Biochemist: How does a nanobody grip a site that mixes exposed, greasy loop residues with helices crowded with both acidic and basic side chains? That is the problem posed by gamma-soluble NSF attachment protein from flowering plants (Mesangiospermae).

The target sequence is: MASSSADPEKLMAKADKLTKLSFTRWNADWKSATALYEQAAIAYRFRKDNEKAKDAFEKASKGQEMISSPWDAAKHMENAGALAKELGLWNEVSDFYRRASEFYRECGRSQPASDALAKGASALEDKAPEEATKLYDDACTLLEEDGKEQMAFDLYRAAASLYVKLEKVLGCRCIPFKTWFSC

The starting nanobody is: QVQLQESGGGLVQAGDSLRLSCAASGRTFSIKGMGWFRQAPGKEREFVAASDEDEIYADSVKGRFTISRNNAKNTVYLQMNSLKPEDTAVYYCVALALDRIRGSSVPYSVLYWGQGTQVTVSS

Structure prediction before any mutation:
């Protein structure tokens, strides 16, 4: 148990000890460790230590996965993704939001899974616009495959402005002509 | 992922010897140690022996069992001498690994388990 003024480094160390396996300790206490990782993540974020907060949310997400709580695992992945954006770690932004989407799909929820991909795409628009379009395509495809065509169409329409922005920046007329009409 | 393939189990008489083998495949670079657990009928799974930085034995097998490891082949061996009826169990190979969360440098530890091989010691 951590005190109300607990040092997040001590919380992380205690949680890491609870999950370190050996041949004499072959069962991790993920339930206890996850609670400590979550407390550490909040404390690091309050302190504006974005790199350590991101790492703590990643470990909290792993812990929620290990205790069969994919909804909370996804939430922690989204928090890690937002911190990765603040850190300029664009590959991690993409990976974390894709993993959040995968966890939401395990919950049987296509709309939260699509929303997670769209959040990742939005975070990437300025610095990684090609990857952003891939995430938007995947979000739409996921909704279409689940029979939610109206939602996929609405998302596609909202994402079309990115293709227009890219065309303006590139000055190229190779982009599909339907995006041209959305100006 | 790490996959484990055991061999060498069987039926023997008290006082006999057996040698178990276990080969690891897949992402074997992440393996930090290998070992053996066993589970007798109606009992919980228990530690037998392991080789990581050191060789570690359960008290009940110390002096009778010898673990060895070929790191180049990612293979662990268990030489079981002076077998007793109470050694009868399913023997599981286990690998301790340090894996990483995809897309990050954050590590976590994990145990991979084999399918098990039966050892039966008759009196």
């Amino acid at each position: 148990m951590a005190s109300s003024s607990a040092d997040p480094e001590k919380l992380m160390a205690k949680a890491d000890k609870l999950t370190k396996l050996s041949f004499t300790r072959w069962n991790a206490d993920w339930k206890s460790a996850t609670a400590l990782y979550e407390q550490a993540a909040i404390a690091y974020r309050f302190r504006k230590d974005n790199e350590k907060a991101k790492d703590a949310f990643e470990k909290a997400s792993k812990g929620q996965e290990m205790i069969s709580s994919p909804w909370d695992a996804a939430k922690h992945m989204e928090n890690a993704g937002a911190l990765a954006k603040e850190l300029g770690l664009w590959n991690e932004v993409s990976d974390f939001y894709r993993r959040a989407s995968e966890f939401y799909r395990e919950c049987g929820r296509s709309q939260p899974a699509s929303d997670a991909l769209a959040k990742g795409a939005s975070a990437l628009e300025d610095k990684a616009p090609e990857e952003a379009t891939k995430l938007y395509d995947d979000a739409c495809t996921l909704l279409e495959e689940d029979g939610k065509e109206q939602m996929a169409f609405d998302l596609y329409r909202a994402a079309a402005s990115l293709y227009v922005k890219l065309e303006k920046v590139l000055g190229c007329r190779c982009i599909p002509f339907k995006t041209w009409f959305s100006c | 992922q790490v996959q484990l393939q055991e061999s060498g189990g069987g039926l023997v008489q008290a006082g006999d010897s057996l040698r178990l083998s276990c080969a690891a495949s897949g992402r074997t670079f992440s393996i930090k140690g290998m070992g053996w657990f066993r589970q007798a009928p109606g009992k919980e799974r228990e530690f037998v022996a392991a080789s990581d930085e050191d060789e570690i034995y359960a008290d009940s097998v110390k002096g009778r069992f010898t673990i060895s490891r070929n790191n180049a082949k990612n293979t662990v061996y268990l030489q079981m001498n002076s077998l007793k009826p109470e050694d009868t169990a399913v023997y599981y190979c286990v690998a301790l690994a340090l894996d990483r969360i995809r897309g990050s440098s954050v590590p976590y530890s994990v145990l991979y388990w084999g399918q098990g091989t039966q050892v039966t010691v008759s009196s």

Structural biologist: All structures and binding effects here are computed predictions, not measurements. Numbering runs sequentially along each chain, without an antibody scheme. The binder's framework residues F37, F47 and W113 gather around the target's loop aromatics F23 and W26, while CDR3 reaches across to the helices. Each step is compared with the template, the best design so far.

Biochemist: The first swap is R102Y in CDR3. The arginine lies against the target's R99 and forms a salt bridge with its E102. What happens?

Structural biologist: Predicted affinity rises, and this becomes the template. The tyrosine rests against target D95 and R99. Relief from two neighboring positive charges probably outweighs the lost salt bridge.

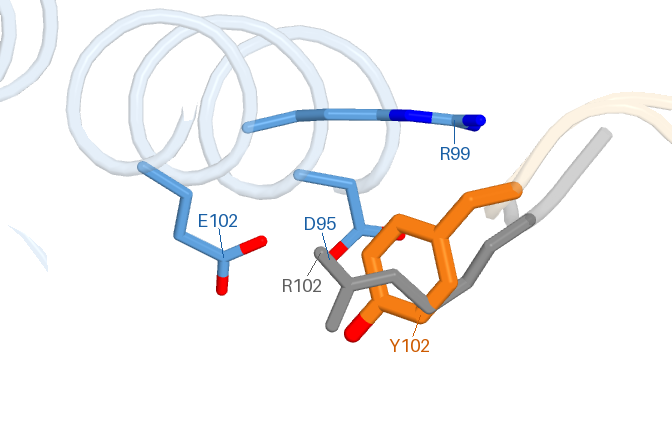
R102Y beside target D95, R99 and E102, with the old side chain gray, the new one orange and target residues blue. The close-ups each come from a single predicted structure, whose polar contacts are dashed; the discussion ignores those that don't recur across predictions.

Biochemist: What about G35A, G103P and L111I? In CDR1, G35 grazes target F23. In CDR3, G103 skims target E92, D95 and F96, and L111 contacts L21 and W26.

Structural biologist: Predicted affinity falls sharply, so the template stays. No reliable binding pose emerges. Replacing glycines may restrict the backbone, but the swaps cannot be separated.

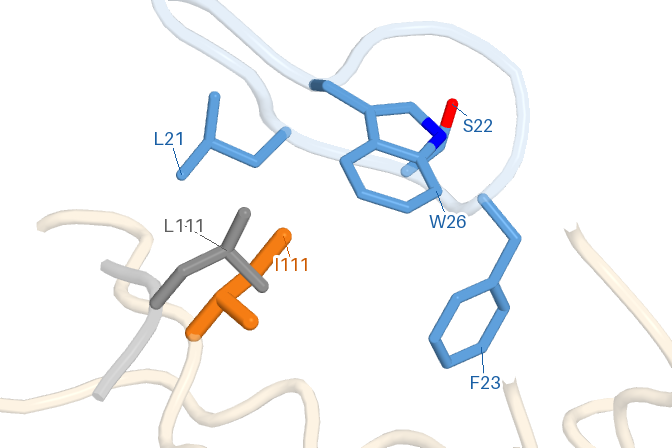
L111I with target L21, S22, F23 and W26.

Biochemist: Suppose L111I, at that same L21 and W26 contact, comes with I56E, at a CDR2 position that has no steady target contact?

Structural biologist: The pair is expected to reduce affinity and is dropped. I111 keeps both partners and E56 brushes target F23, but binder R45 leaves W26 and binder S109 loses its hydrogen bond to the target's T19 backbone. Since a pose survives, the glycine swaps probably contributed to the previous result.

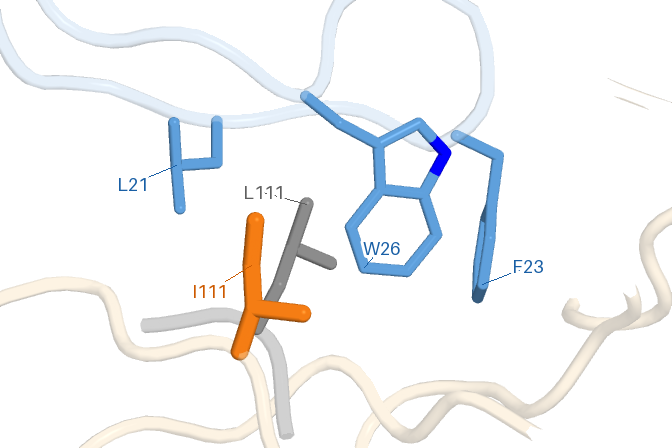
L111I with target L21, F23 and W26.

Biochemist: Now L96M and V106Y, both in CDR3. L96 sits against target L21 and F23, and V106 against D55 and K59.

Structural biologist: Predicted affinity drops steeply, and neither is kept. The complex cannot be modelled with confidence. Methionine may fit the greasy patch less well, or tyrosine may be too bulky beside the helix.

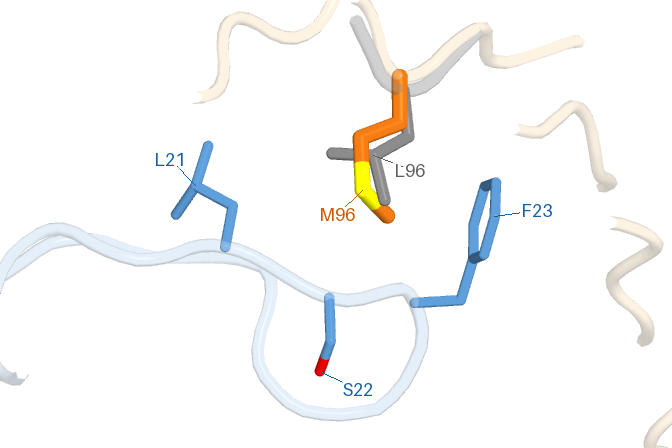
L96M, laid onto the earlier design's pose, with target L21, S22 and F23.

Biochemist: And Y102G with V106T? The tyrosine touches target D95 and R99, the valine D55 and K59.

Structural biologist: A large fall in predicted affinity leaves the template unchanged. There is no dependable pose to inspect. Glycine removes the side chain and might loosen CDR3, though its share is unknown.

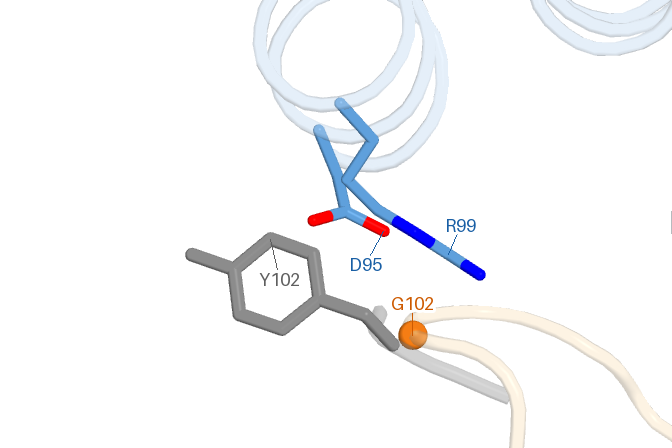
Y102G with target D95 and R99.

Biochemist: Take R100P, V106I and L111F in CDR3. R100 has no steady partner, V106 meets target D55 and K59, and L111 meets L21 and W26.

Structural biologist: Together they are expected to enhance affinity, and all enter the template. F111 lies against target S22, F23 and W26, I106 adds E58, and P100 makes no lasting contact. Binder Y108 gains target W30, while binder R45 leaves W26. Aromatic packing or a stiffer loop could explain the gain.

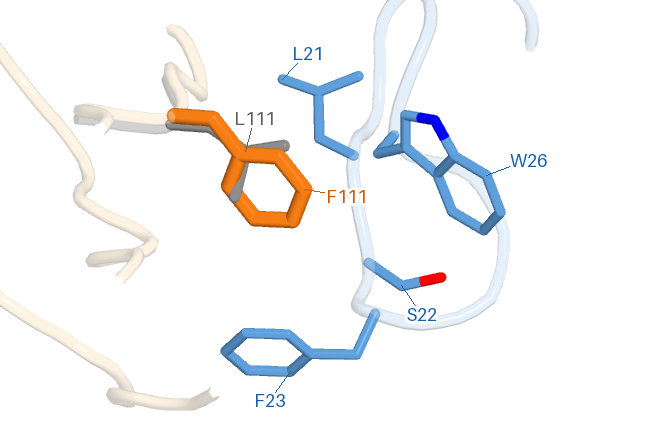
L111F with target L21, S22, F23 and W26.

Biochemist: How about A50E, L96D and Y108V? A50 in CDR2 touches target F23, and L96 touches L21 and F23. Y108 in CDR3 leans on target W30 and K62, hydrogen-bonding to the lysine.

Structural biologist: Predicted affinity falls a long way, so the set is discarded. No convincing pose remains. Burying carboxylates against a phenylalanine would be costly, and losing the tyrosine ring may add to that.

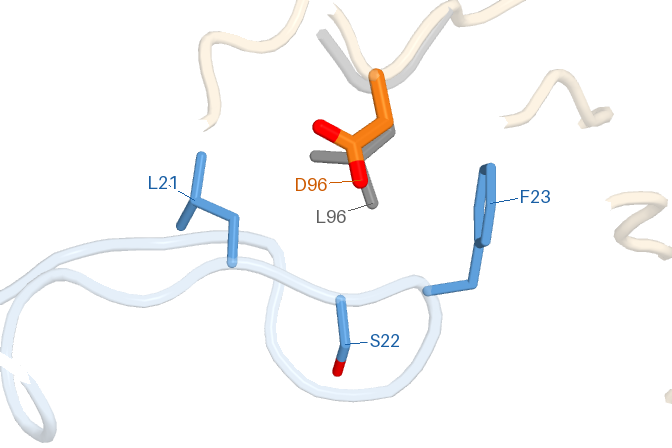
L96D, laid onto the earlier design's pose, with target L21, S22 and F23.

Biochemist: What does Y108T do alone, given the tyrosine's contacts with target W30 and K62?

Structural biologist: It is expected to reduce affinity greatly, and the template keeps Y108. Threonine hardly reaches K62, the W30 contact and hydrogen bond disappear, and binder I101 loses target K59. The long aromatic side chain apparently spans a gap that a short one cannot, even with a hydroxyl.

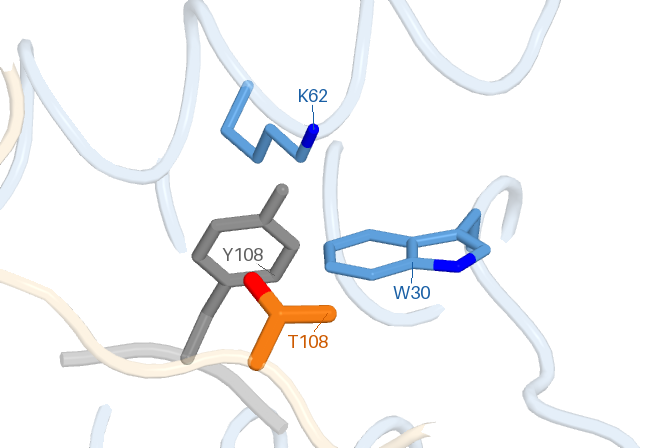
Y108T with target W30 and K62.

Biochemist: Consider P107Y and F111M in CDR3. The proline has no steady contact, and the phenylalanine meets target S22, F23 and W26.

Structural biologist: Predicted affinity rises, making this the template. M111 retains F23 and W26, Y107 just brushes target K59, and binder S109 gains target K20. Flexible methionine may settle better between the rings, or removing proline may let the loop adjust. The contacts do not decide it.

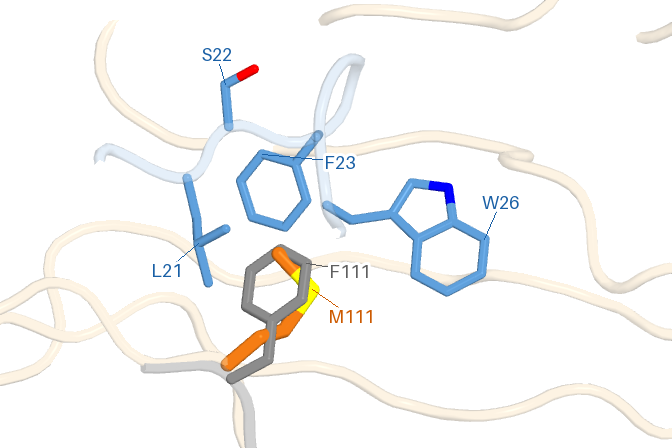
F111M with target L21, S22, F23 and W26.

Biochemist: Then L96Y with S104L? L96 contacts target L21 and F23, while S104 in CDR3 hydrogen-bonds to target E58 and touches F96.

Structural biologist: The template stays, because predicted affinity plunges. No trustworthy pose is found. Tyrosine may crowd the greasy patch, and leucine cannot supply serine's hydrogen bond.

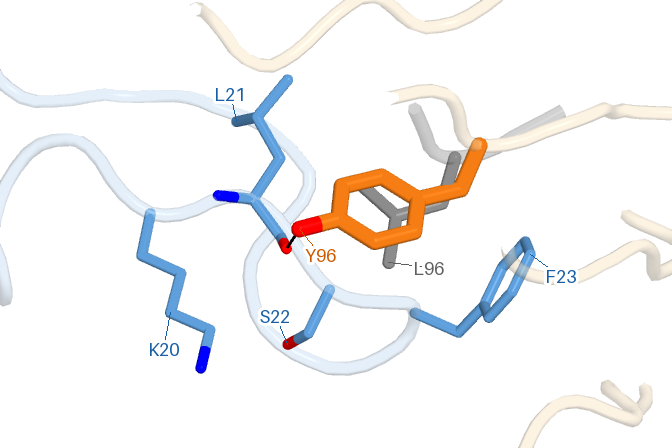
L96Y with target K20, L21, S22 and F23.

Biochemist: What of G33F, M34F and M111I? Both CDR1 residues only graze target F23, and M111 rests on F23 and W26.

Structural biologist: These swaps are expected to reduce affinity severely and are set aside. The pose becomes uncertain. The added rings might crowd F23 or disturb the nanobody's fold, and isoleucine may contribute too.

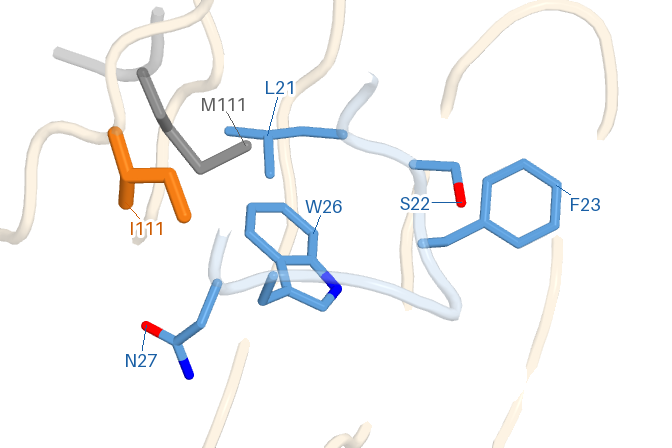
M111I with target L21, S22, F23, W26 and N27.

Biochemist: For I101L with Y102S, what are the old CDR3 residues touching by now?

Structural biologist: I101 lies on target K59 and K62. In this template Y102 sits among target S61, K62, M77, R99 and F103 and hydrogen-bonds to E65. With the swaps, predicted affinity falls, so neither stays. L101 keeps its partners and adds E58, but S102 retains only R99, and binder Y108 loses target W30. Lost packing at either spot may matter.

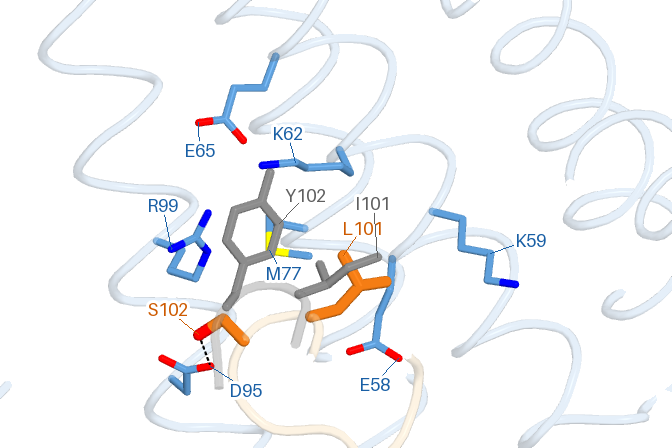
Y102S and I101L with target E58, K59, K62, E65, M77, D95 and R99.

Biochemist: Try Y102D, Y108E and M111F. Y102 occupies that pocket between the helices, Y108 touches target W30 and K62, and M111 touches F23 and W26.

Structural biologist: The loss in predicted affinity is large, and the template holds. No credible pose results. Acids might seem suited to target K62 and R99, but E58 and E65 are nearby too. Losing Y108 was already costly alone, which makes it a likely contributor.

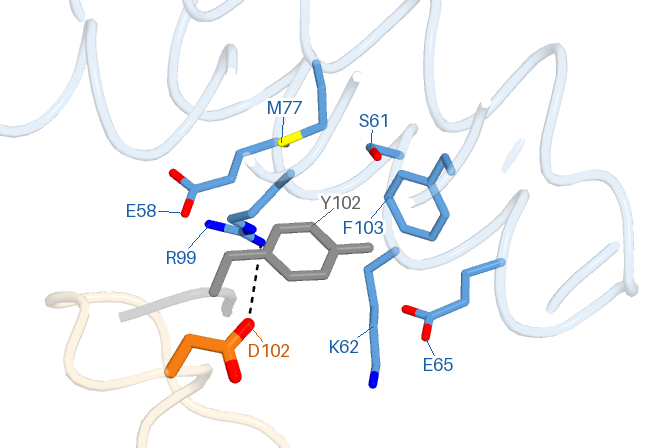
Y102D with target E58, S61, K62, E65, M77, R99 and F103.

Biochemist: And I101R with Y102F? I101 rests on target K59 and K62, and Y102 sits in its pocket, bonded to target E65.

Structural biologist: Predicted affinity falls heavily, so both are rejected. R101 lands near the target's positive K62 and R99, while F102 only skims D95 and R99. Charge repulsion is a plausible cause, though the missing hydroxyl could also count.

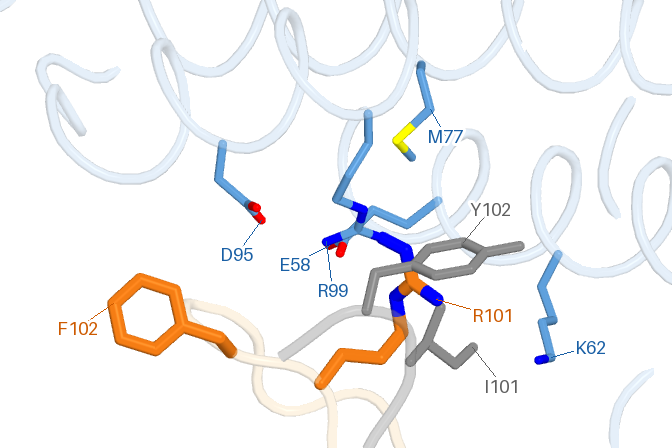
Y102F and I101R, with the old binder laid onto the new pose, beside target E58, K62, M77, D95 and R99.

Biochemist: What about I106V alone, where the isoleucine now touches target D55 and K59?

Structural biologist: Predicted affinity is essentially unchanged, and the template keeps isoleucine. Valine contacts D55, E58 and K59. The extra carbon seems dispensable, hinting that the earlier gain with V106I owed more to its companion swaps.

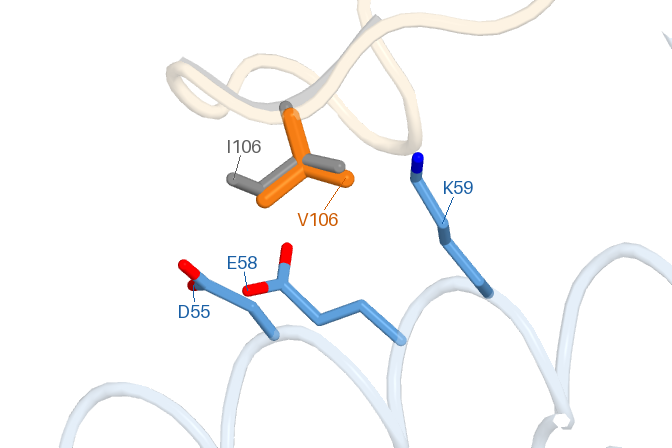
I106V with target D55, E58 and K59.

Biochemist: Suppose Y102S comes with I106T, changing both the pocket residue near target E65 and the contact with D55 and K59?

Structural biologist: Predicted affinity holds about level, and the template is retained. S102 touches only target F96, while T106 hydrogen-bonds to D55 and E58 and lies against E58 and K59. Those bonds may offset the lost ring, although threonine is never tested alone. Evidently Y102 is not indispensable.

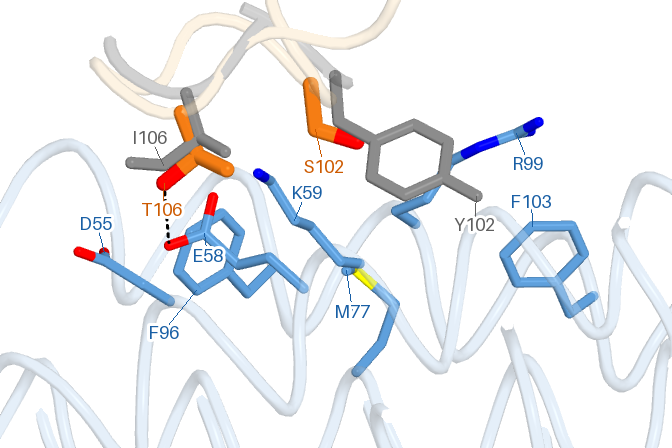
Y102S and I106T with target D55, E58, K59, M77, F96, R99 and F103.

Biochemist: How do A50V and D52L fare in CDR2? A50 sits against target F23, which D52 only grazes.

Structural biologist: They are expected to reduce affinity markedly and are not adopted. No well-defined pose survives. Both add hydrophobic bulk, so the space around F23 may already be full.

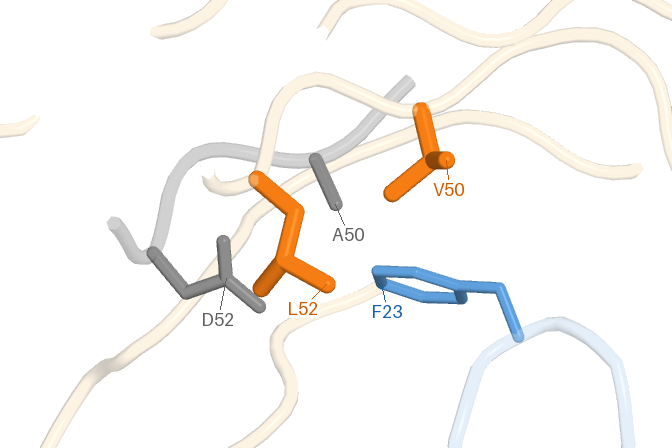
A50V and D52L with target F23.

Biochemist: Which design comes out best overall?

Structural biologist: The template from step nine, carrying R100P, R102Y, V106I, P107Y and L111M. Its predicted affinity is far above the start's, and its interface is modelled with confidence.

Its sequence is: QVQLQESGGGLVQAGDSLRLSCAASGRTFSIKGMGWFRQAPGKEREFVAASDEDEIYADSVKGRFTISRNNAKNTVYLQMNSLKPEDTAVYYCVALALDPIYGSSIYYSVMYWGQGTQVTVSS

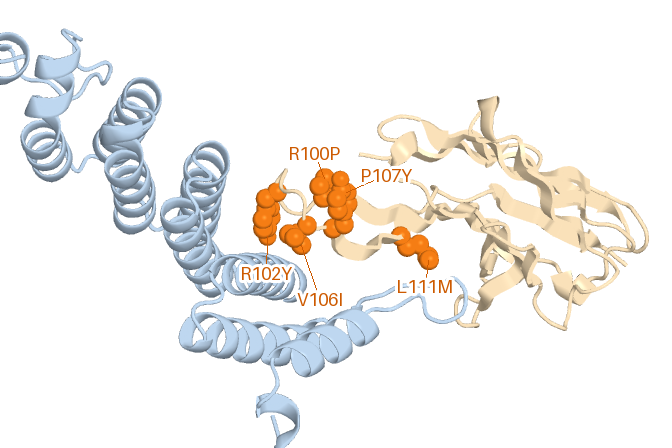
The final complex, with the target pale blue, the binder pale orange and side chains that differ from the start as orange spheres.

Biochemist: So what does this target want from a binder?

Structural biologist: The predictions favor a snug nonpolar cradle for target L21, F23 and W26, built from binder F37, F47, A50, V94, L96, M111 and W113. Position 111 accepts methionine, phenylalanine or leucine, whereas every design with isoleucine there fares worse. Binder S109 adds a hydrogen bond to this target loop's backbone.

Along the helices, they favor uncharged binder residues: Y108 reaching target W30 and K62, I101 against the lysines, and S104 bonding to E58. Tyrosine beats arginine at 102, though serine serves alongside T106. Position 106 suits a compact branched side chain.

The predictions argue against shortening Y108 and, less certainly because those swaps come in groups, against adding bulk or acids around target F23 or positive charge near target K62 and R99.